The target is an HTH cro/C1-type domain-containing protein.

Target sequence: MEMYNPPHPGEVIKGLWLKPANISITEAAKALAVSRKTLSKIINGNGSVTPEMAVRLSIALGGSAESWIGHQVTYDLWQIKQYKHELGVNVLKVA

Starting nanobody, numbered sequentially: QVQLVESGGGLVQVGGSLRLSCVVSGSIGRAFDWGWYRQAPGKRREMVADIDFMGLIKYAGSVKGRFTISRDNAKKTSYLQMNNVKPEDTGVYYCRLVDANTYWGQGTQVTVSS

Computed backbone of the complex, before any changes:
Amino acid sequence: MEMYNPPHPGEVIKGLWLKPANISITEAAKALAVSRKTLSKIINGNGSVTPEMAVRLSIALGGSAESWIGHQVTYDLWQIKQYKHELGVNVLKVA
Amino acid sequence: QVQLVESGGGLVQVGGSLRLSCVVSGSIGRAFDWGWYRQAPGKRREMVADIDFMGLIKYAGSVKGRFTISRDNAKKTSYLQMNNVKPEDTGVYYCRLVDANTYWGQGTQVTVSS
């Protein structure tokens, strides 16, 4: 995995689907069979692509569900790693 | 309807290079992943390389550092550059494309000769 500062999957949904097809969030949410609120959170980076959402995105847009989940995890890990030294976690030492 | 066609296979000397191509035709999703797999005689088909719709790449350990997968979305094509080939690389190479469905090509033979 060599992705630096990966985009949130919501940015990818916008760039691959909403903008090129000129589709509103309302129309996209209907196609995904989710509420507009649910999709809007993901688009804005405030919600996560769950396994169920990954399957819905795979059906509607393509890509594998595994890729959609993997990119969410990659984004989340990259964000957390920027402050990992501030988490206050130490190595558990055993004798 | 959706068709994948591999090309570029053939005979290559040990230590040589070969470039495989795969072109997709037909209606596919806006996001799709490419993969390259291979099957040697008497063995299971195995993953060689994968590149997803965001550009995340994975390689089998046996080819890492020697093979490079790439994609050209405008040409609906994936490439597998095979460098420093070994006898163990001999087999039929298949491209794979995943959107909501999984599609396979017919395969192209690569034979590594000493």
């Amino acid at each position: 995995m060599e992705m630096y500062n990966p985009p949130h999957p919501g940015e990818v949904i916008k760039g691959l689907w909403l903008k090129p097809a000129n589709i509103s969030i309302t129309e996209a949410a209907k196609a995904l069979a989710v509420s507009r609120k649910t999709l809007s959170k993901i688009i804005n980076g405030n919600g996560s692509v769950t396994p169920e959402m990954a399957v819905r995105l795979s059906i509607a847009l393509g890509g594998s569900a595994e890729s959609w989940i993997g990119h969410q995890v990659t984004y989340d890990l990259w964000q957390i790693k920027q402050y990992k030294h501030e988490l206050g976690v130490n190595v558990l030492k055993v004798a | 309807q959706v068709q994948l066609v591999e090309s570029g296979g053939g005979l290559v000397q040990v230590g040589g290079s070969l470039r495989l191509s795969c072109v997709v035709s037909g209606s596919i999703g806006r996001a799709f992943d490419w993969g390259w797999y291979r099957q040697a005689p008497g063995k299971r088909r195995e993953m060689v390389a994968d590149i997803d719709f965001m550009g995340l790449i994975k390689y089998a350990g046996s080819v890492k550092g020697r093979f490079t997968i790439s994609r050209d979305n405008a040409k609906k094509t994936s490439y597998l550059q095979m460098n420093n080939v070994k006898p163990e690389d001999t087999g039929v190479y298949y491209c794979r494309l995943v959107d909501a469905n999984t599609y396979w090509g017919q395969g192209t033979q690569v034979t590594v000769s000493s």

All structures and binding outcomes here are computational estimates, and none has been measured.

We begin with p.Asp52Val + p.Asp99Glu, a variant that is, binding-wise, predicted to be severely impaired. In the starting design, our baseline, Asp52 of CDR2 touches target Ser67 and His71 and hydrogen-bonds to the histidine, while the backbone of Asp99 in CDR3 bonds to target Ser58. Valine cannot make that side-chain bond, but the variant yields no reliable pose, and neither swap can be singled out.

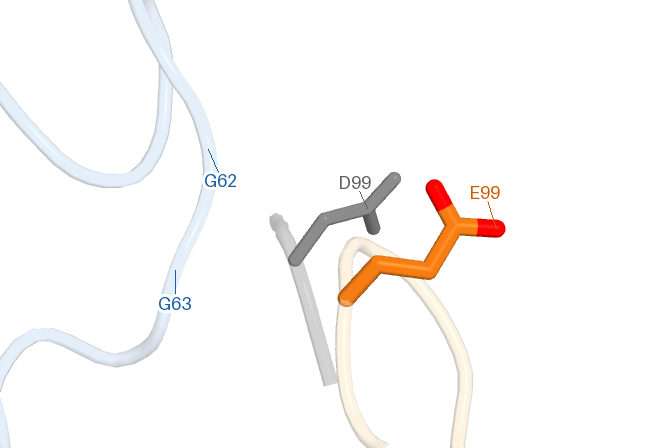
Close-up of p.Asp99Glu near target Gly62 and Gly63, with the old side chain gray, the new one orange and target residues blue. Throughout, dashed lines are the polar contacts of just the one model drawn; the text follows the consensus of the predictions, so the two can differ.

Next, p.Asp33Met + p.Asp52His greatly weakens predicted binding. Asp33, in CDR1, hydrogen-bonds to target Ser64 and Ser67, and to the backbone of Ser64. Methionine is a poor substitute for a carboxylate among these polar groups. With position 52 also changed and the pose again uncertain, that explanation is tentative.

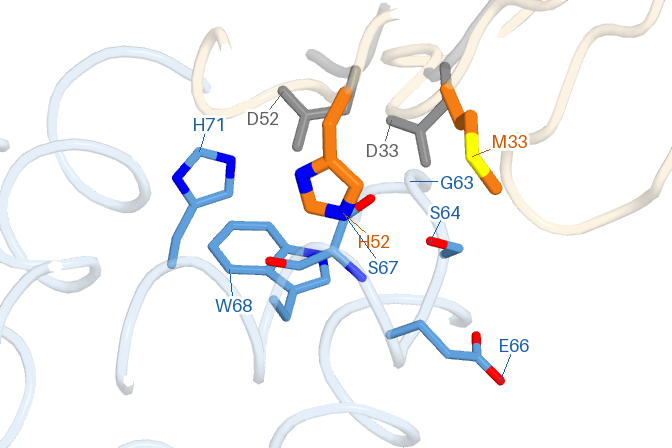
The p.Asp33Met + p.Asp52His variant laid onto the baseline pose, near target Ser64, Ser67 and His71.

Seemingly, the p.Gly29Arg variant has a higher computed affinity than the baseline. Glycine at this CDR1 position only grazes target Leu61. Arginine lies along target Ile59, Leu61 and Gly62 and hydrogen-bonds to the Ile59 backbone. This extra reach apparently outweighs the loss of binder Arg30's backbone bond to target Leu61 and binder Ala100's contact with target Ile59. Arg29 joins the baseline.

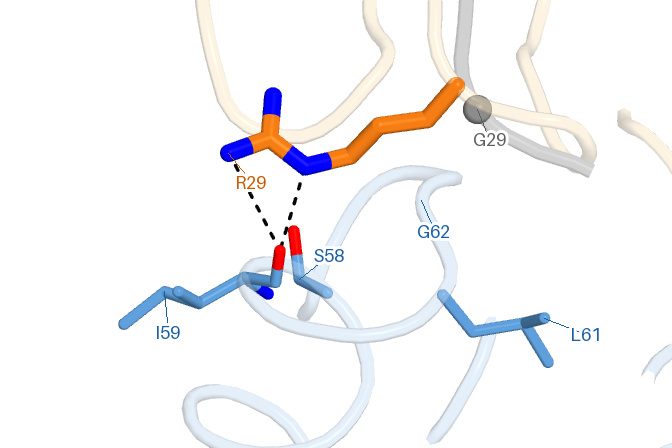
Close-up of p.Gly29Arg with target Ser58, Ile59, Leu61 and Gly62.

In binding terms, p.Asp99Asn is predicted to be impaired. Asp99 now merely brushes target Ser58, Gly62 and Gly63, and asparagine brushes just the glycines. Elsewhere, binder Asp33 loses its bond to the target Ser64 backbone, so the cost of removing this charge may be indirect. Asp99 stays.

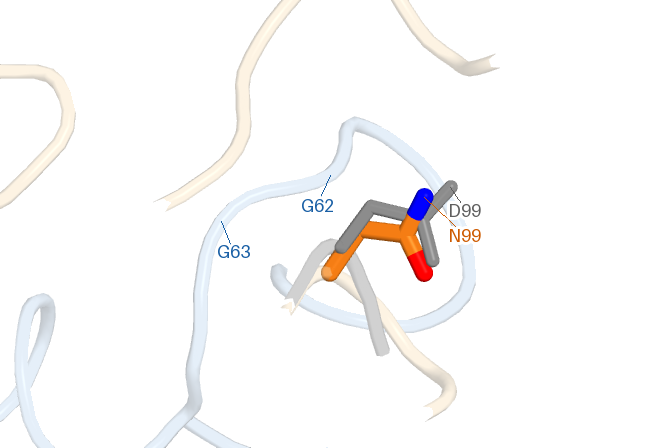
Close-up of p.Asp99Asn beside target Gly62 and Gly63.

The pair p.Ala31Phe + p.Ala100Phe improves predicted binding. In CDR1, Phe31 keeps alanine's backbone bonds to target Leu61 and Gly63 and extends to the hydrophobic target residues Leu16 and Trp68. In CDR3, where alanine made little contact, Phe100 rests against target Ser58 and Ile59 and gains a backbone bond to Gly63. Binder Arg30 also recovers its backbone bond. Both rings plausibly bury more nonpolar surface, and they enter the baseline together.

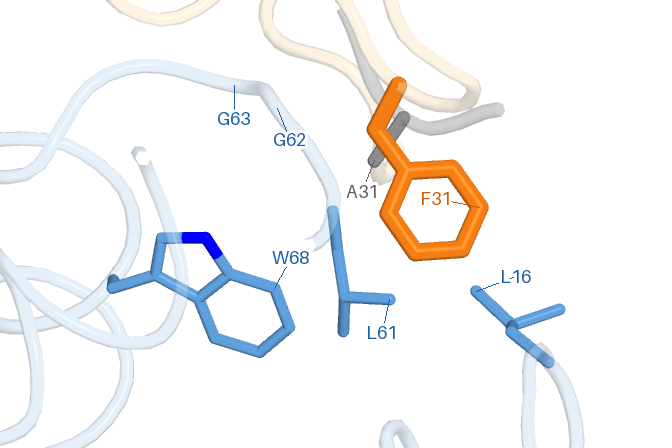
Close-up of p.Ala31Phe among target Leu16, Leu61, Gly62, Gly63 and Trp68.

Affinity appears lower than the baseline's when p.Phe53Trp is modelled. Phe53, in CDR2, sits against target Gly63, Ser67 and Trp68. Tryptophan keeps Trp68, reaches Val12 and hydrogen-bonds to Ser67, but leaves Gly63. Target Ser67 also bonds to binder Asp52 in place of Asp33. The larger ring may upset this polar network, and Phe53 remains.

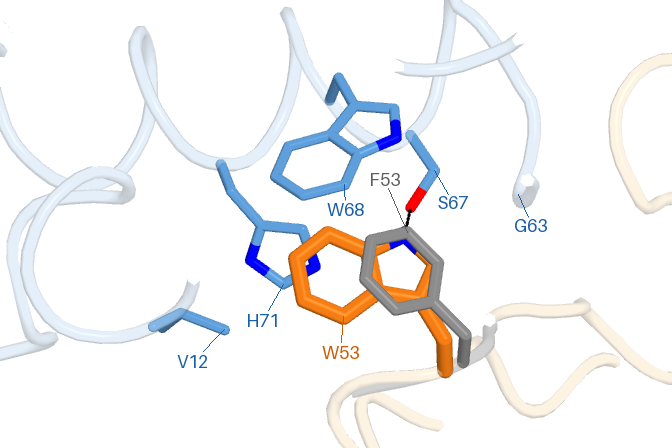
Close-up of p.Phe53Trp with target Val12, Gly63, Ser67, Trp68 and His71.

Binding-wise, the p.Met54Phe variant is expected to be impaired. Met54, in CDR2, touches target Val12 and His71, and phenylalanine adds Ser67 and Trp68. The contacts do not explain the decline, though a flexible chain may fit here better than a rigid ring. We keep methionine.

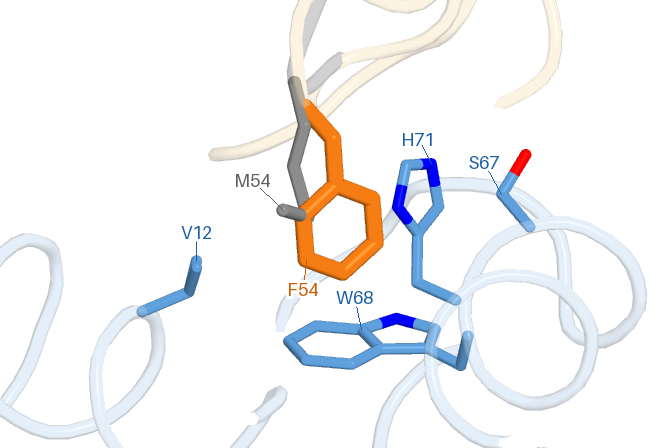
Close-up of p.Met54Phe with target Val12, Ser67, Trp68 and His71.

The swap p.Val98Tyr weakens computed binding. Val98, in CDR3, leans on target Ser64, and tyrosine spreads onto Gly63 as well. Meanwhile, binder Asp33 loses its contact with target Gly63 and its bond to Ser67, and binder Phe100 loses its backbone bond to Gly63. The ring seems to crowd its neighbours, so valine stays.

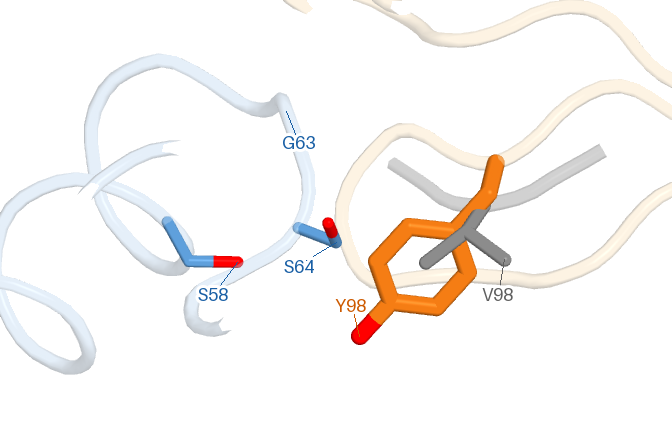
Close-up of p.Phe31's neighbouring loop position swap p.Val98Tyr, with target Ser58, Gly63 and Ser64.

For p.Phe31Ser + p.Phe100Leu, predicted affinity falls far below the baseline's. Small, polar Ser31 gives up target Leu16, Leu61 and Trp68, along with the backbone bond to Leu61. Leu100 still touches target Ile59 but loses Ser58 and the bond to Gly63. Both positions shed contacts, so we cannot divide the blame, and both phenylalanines are retained.

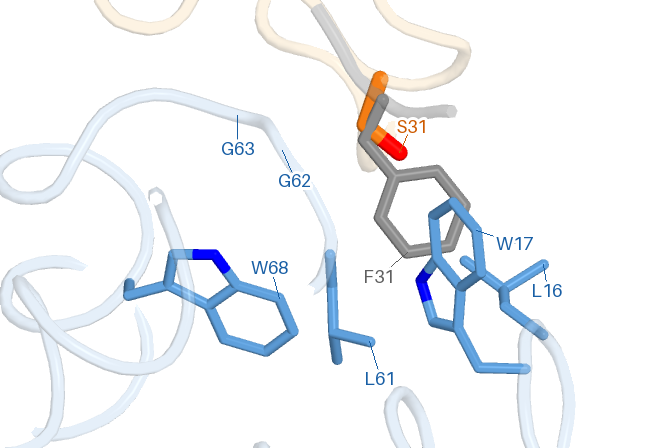
Close-up of p.Phe31Ser with target Leu16, Trp17, Leu61, Gly62, Gly63 and Trp68.

As for binding, p.Arg30Met is predicted to be improved. Arg30, in CDR1, contributes a backbone bond to target Leu61. Methionine preserves it and also settles against target Trp17. An uncharged, greasy side chain probably suits these hydrophobic surroundings better, and Met30 is carried forward.

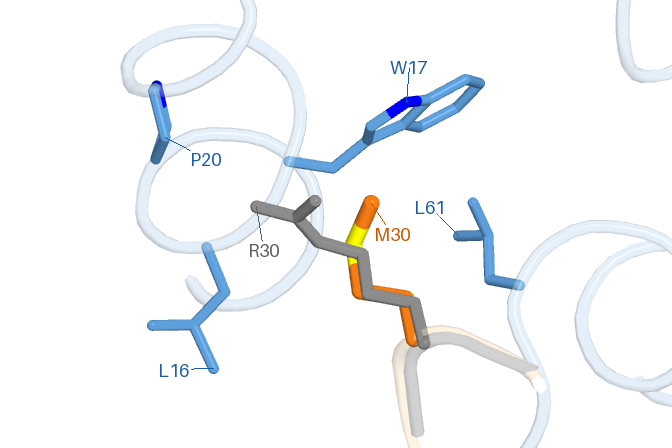
Close-up of p.Arg30Met with target Leu16, Trp17, Pro20 and Leu61.

The swap p.Phe100Arg sharply weakens predicted binding. Arginine scarcely meets target Ser58 and Ile59, which the ring covered, and the backbone bond to target Gly63 passes to binder Asp99. Binder Asp33 loses its bonds to target Ser64, and binder Arg29 its packing against target Ile59. This single swap suggests that Phe100, which stays, helps seat the surrounding loops.

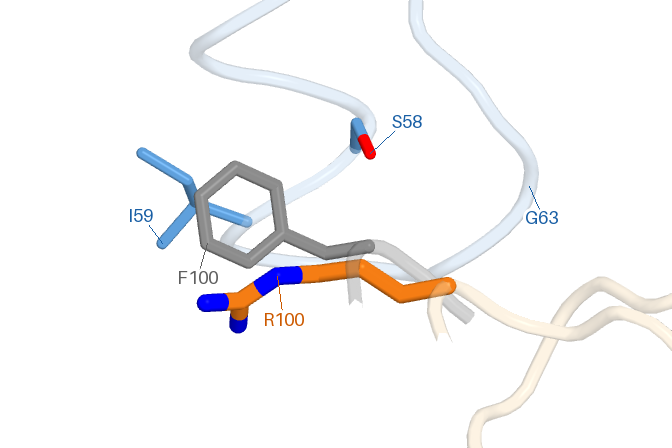
Close-up of p.Phe100Arg with target Ser58, Ile59 and Gly63.

Seemingly, p.Asp33Gln + p.Asp52Asn has a much lower computed affinity than the baseline. Amides could in principle replace the aspartates' hydrogen bonds to target Ser64, Ser67 and His71, yet no dependable pose emerges. Polarity alone appears insufficient at one or both positions, where charge or exact length may matter. The aspartates remain.

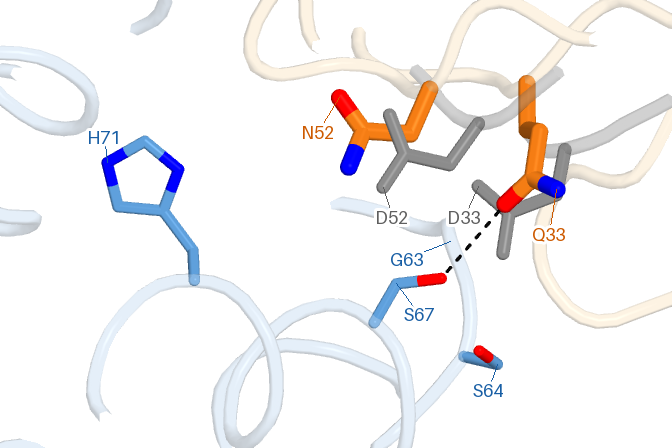
Close-up of p.Asp33Gln + p.Asp52Asn with target Gly63, Ser64, Ser67 and His71.

Binding-wise, the p.Leu56Met variant is predicted to be essentially unchanged. Leu56, in CDR2, touches target His71, and methionine also reaches target Met3. That added contact brings no evident benefit, so the baseline stands.

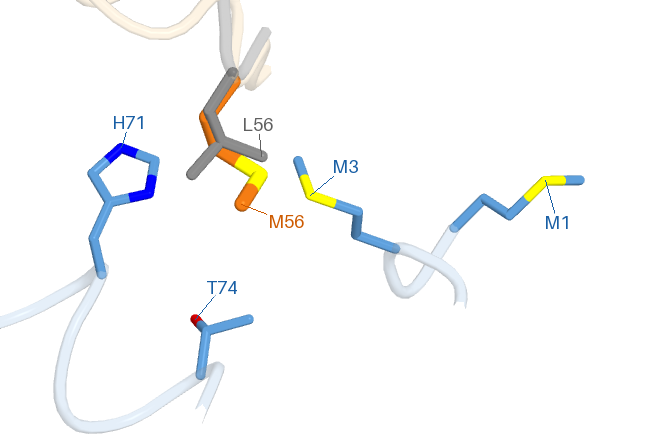
Close-up of p.Leu56Met with target Met1, Met3, His71 and Thr74.

Together, p.Phe31Trp + p.Leu56Phe weakens modelled binding. Trp31 retains phenylalanine's contacts and adds target Trp17, while Phe56 keeps target His71 and adds Met3. The contacts offer no clear reason for the loss. Tryptophan may be too bulky at position 31, but this pairing cannot establish that, and neither swap is kept.

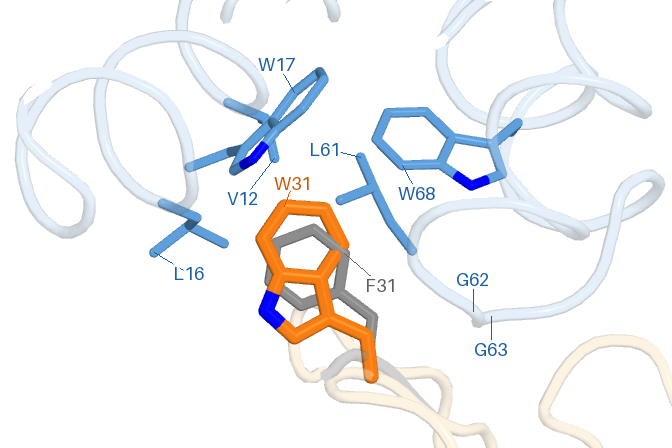
Close-up of p.Phe31Trp with target Leu16, Trp17, Leu61 and Trp68.

With p.Phe31Leu + p.Leu56Trp, expected affinity rises above the baseline's. Leu31 keeps the same target partners and backbone bonds as phenylalanine, so this site need not hold an aromatic ring. Trp56 extends beyond target His71 to Met3, Pro6 and Thr74, while binder Asp52 loses its packing but retains its hydrogen bond to His71. The broad indole is a plausible source of the gain, though it is not tested alone. Both swaps enter the baseline.

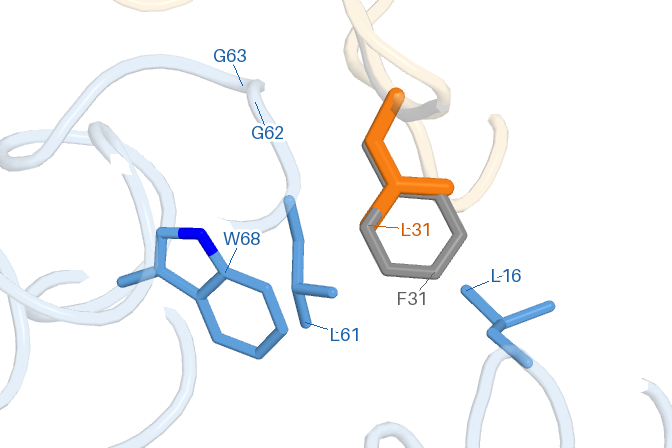
Close-up of p.Phe31Leu with target Leu16, Leu61, Gly62, Gly63 and Trp68.

For binding, p.Asp33Leu + p.Val98Tyr is predicted to be badly impaired, and the variant cannot be placed with confidence. Leucine has no polar group to replace Asp33's bonds to target Ser64 and Ser67, and tyrosine again supplants the valine beside Ser64. Tyr98 alone cost less in an earlier round, which suggests that losing Asp33 adds to the damage. Both swaps are dropped.

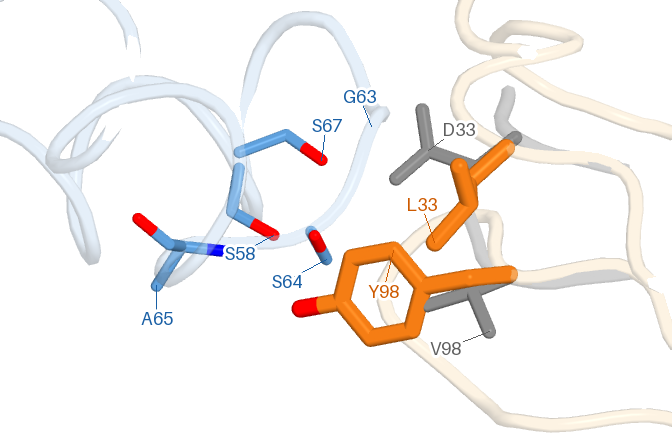
The p.Asp33Leu + p.Val98Tyr variant laid onto the baseline pose, near target Gly63, Ser64 and Ser67.

The combination p.Asp52Glu + p.Phe53Tyr greatly weakens predicted binding. Glu52 still hydrogen-bonds to target His71. Tyr53 keeps target Leu16, Gly63, Ser67 and Trp68 and adds His71. So large a drop is not apparent from these contacts, though a longer acid or a partly buried hydroxyl could be costly. The baseline is unchanged.

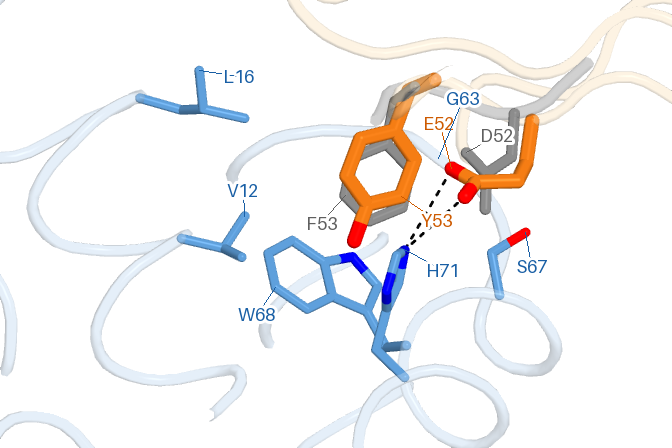
Close-up of p.Asp52Glu + p.Phe53Tyr with target Leu16, Ser67, Trp68 and His71.

Finally, p.Asp99Ile seems far lower in computed affinity than the baseline. Aspartate only skims target Ser58, Gly62 and Gly63. Isoleucine forms a backbone bond to Gly63, while binder Phe100 loses its own. As with asparagine, replacing Asp99 disturbs another residue's bond, hinting that it helps shape the binder's loops. It stays.

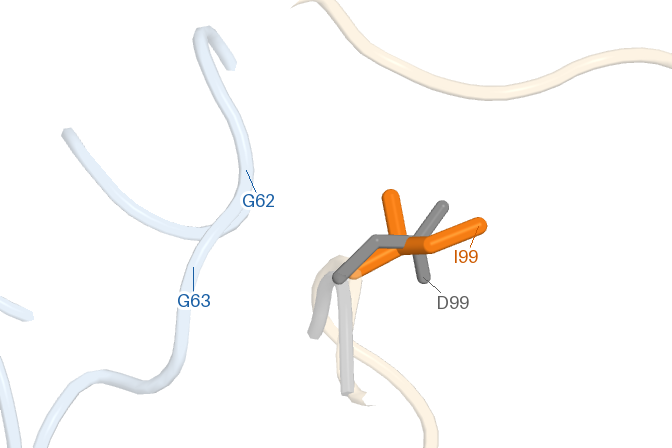
Close-up of p.Asp99Ile beside target Gly62 and Gly63.

The best design overall carries p.Gly29Arg + p.Arg30Met + p.Ala31Leu + p.Leu56Trp + p.Ala100Phe. Its modelled interface is confident, and its predicted binding is far better than that of the start.

Final sequence: QVQLVESGGGLVQVGGSLRLSCVVSGSIRMLFDWGWYRQAPGKRREMVADIDFMGWIKYAGSVKGRFTISRDNAKKTSYLQMNNVKPEDTGVYYCRLVDFNTYWGQGTQVTVSS

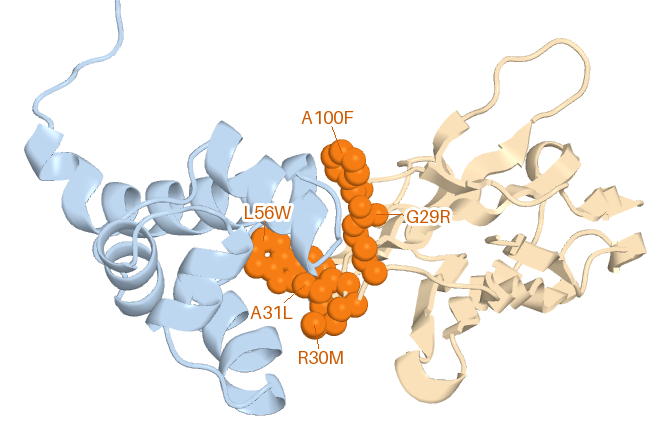
The whole final complex, with the target pale blue, the binder pale orange and side chains that differ from the start as orange spheres.

For this target, the predictions favor a binder that grips the stretch from target Ile59 to Ser64 with hydrogen bonds, many to its backbone, and covers the nearby hydrophobic surface. In CDR1, they favor arginine at 29, methionine at 30 (resting against target Leu61 in the final model) and a medium-sized hydrophobe such as leucine at 31, facing target Leu16 and Trp68. In CDR2, they favor Phe53 against target Trp68, flexible Met54 by Val12 and, alongside Leu31, a broad Trp56 across target Met3, Pro6, His71 and Thr74. In CDR3, they favor compact Val98 and aromatic Phe100 over target Ser58 and Ile59.

The predictions also favor keeping the binder's aspartates: Asp33 for target Ser64 and Ser67, Asp52 for target His71, and Asp99 despite its faint contact. The evidence for Asp33 and Asp52 comes only from paired swaps. Avoid replacing these acids, putting arginine at 100, or adding bulk at 53, 54 and 98, where new contacts come with weaker predicted binding.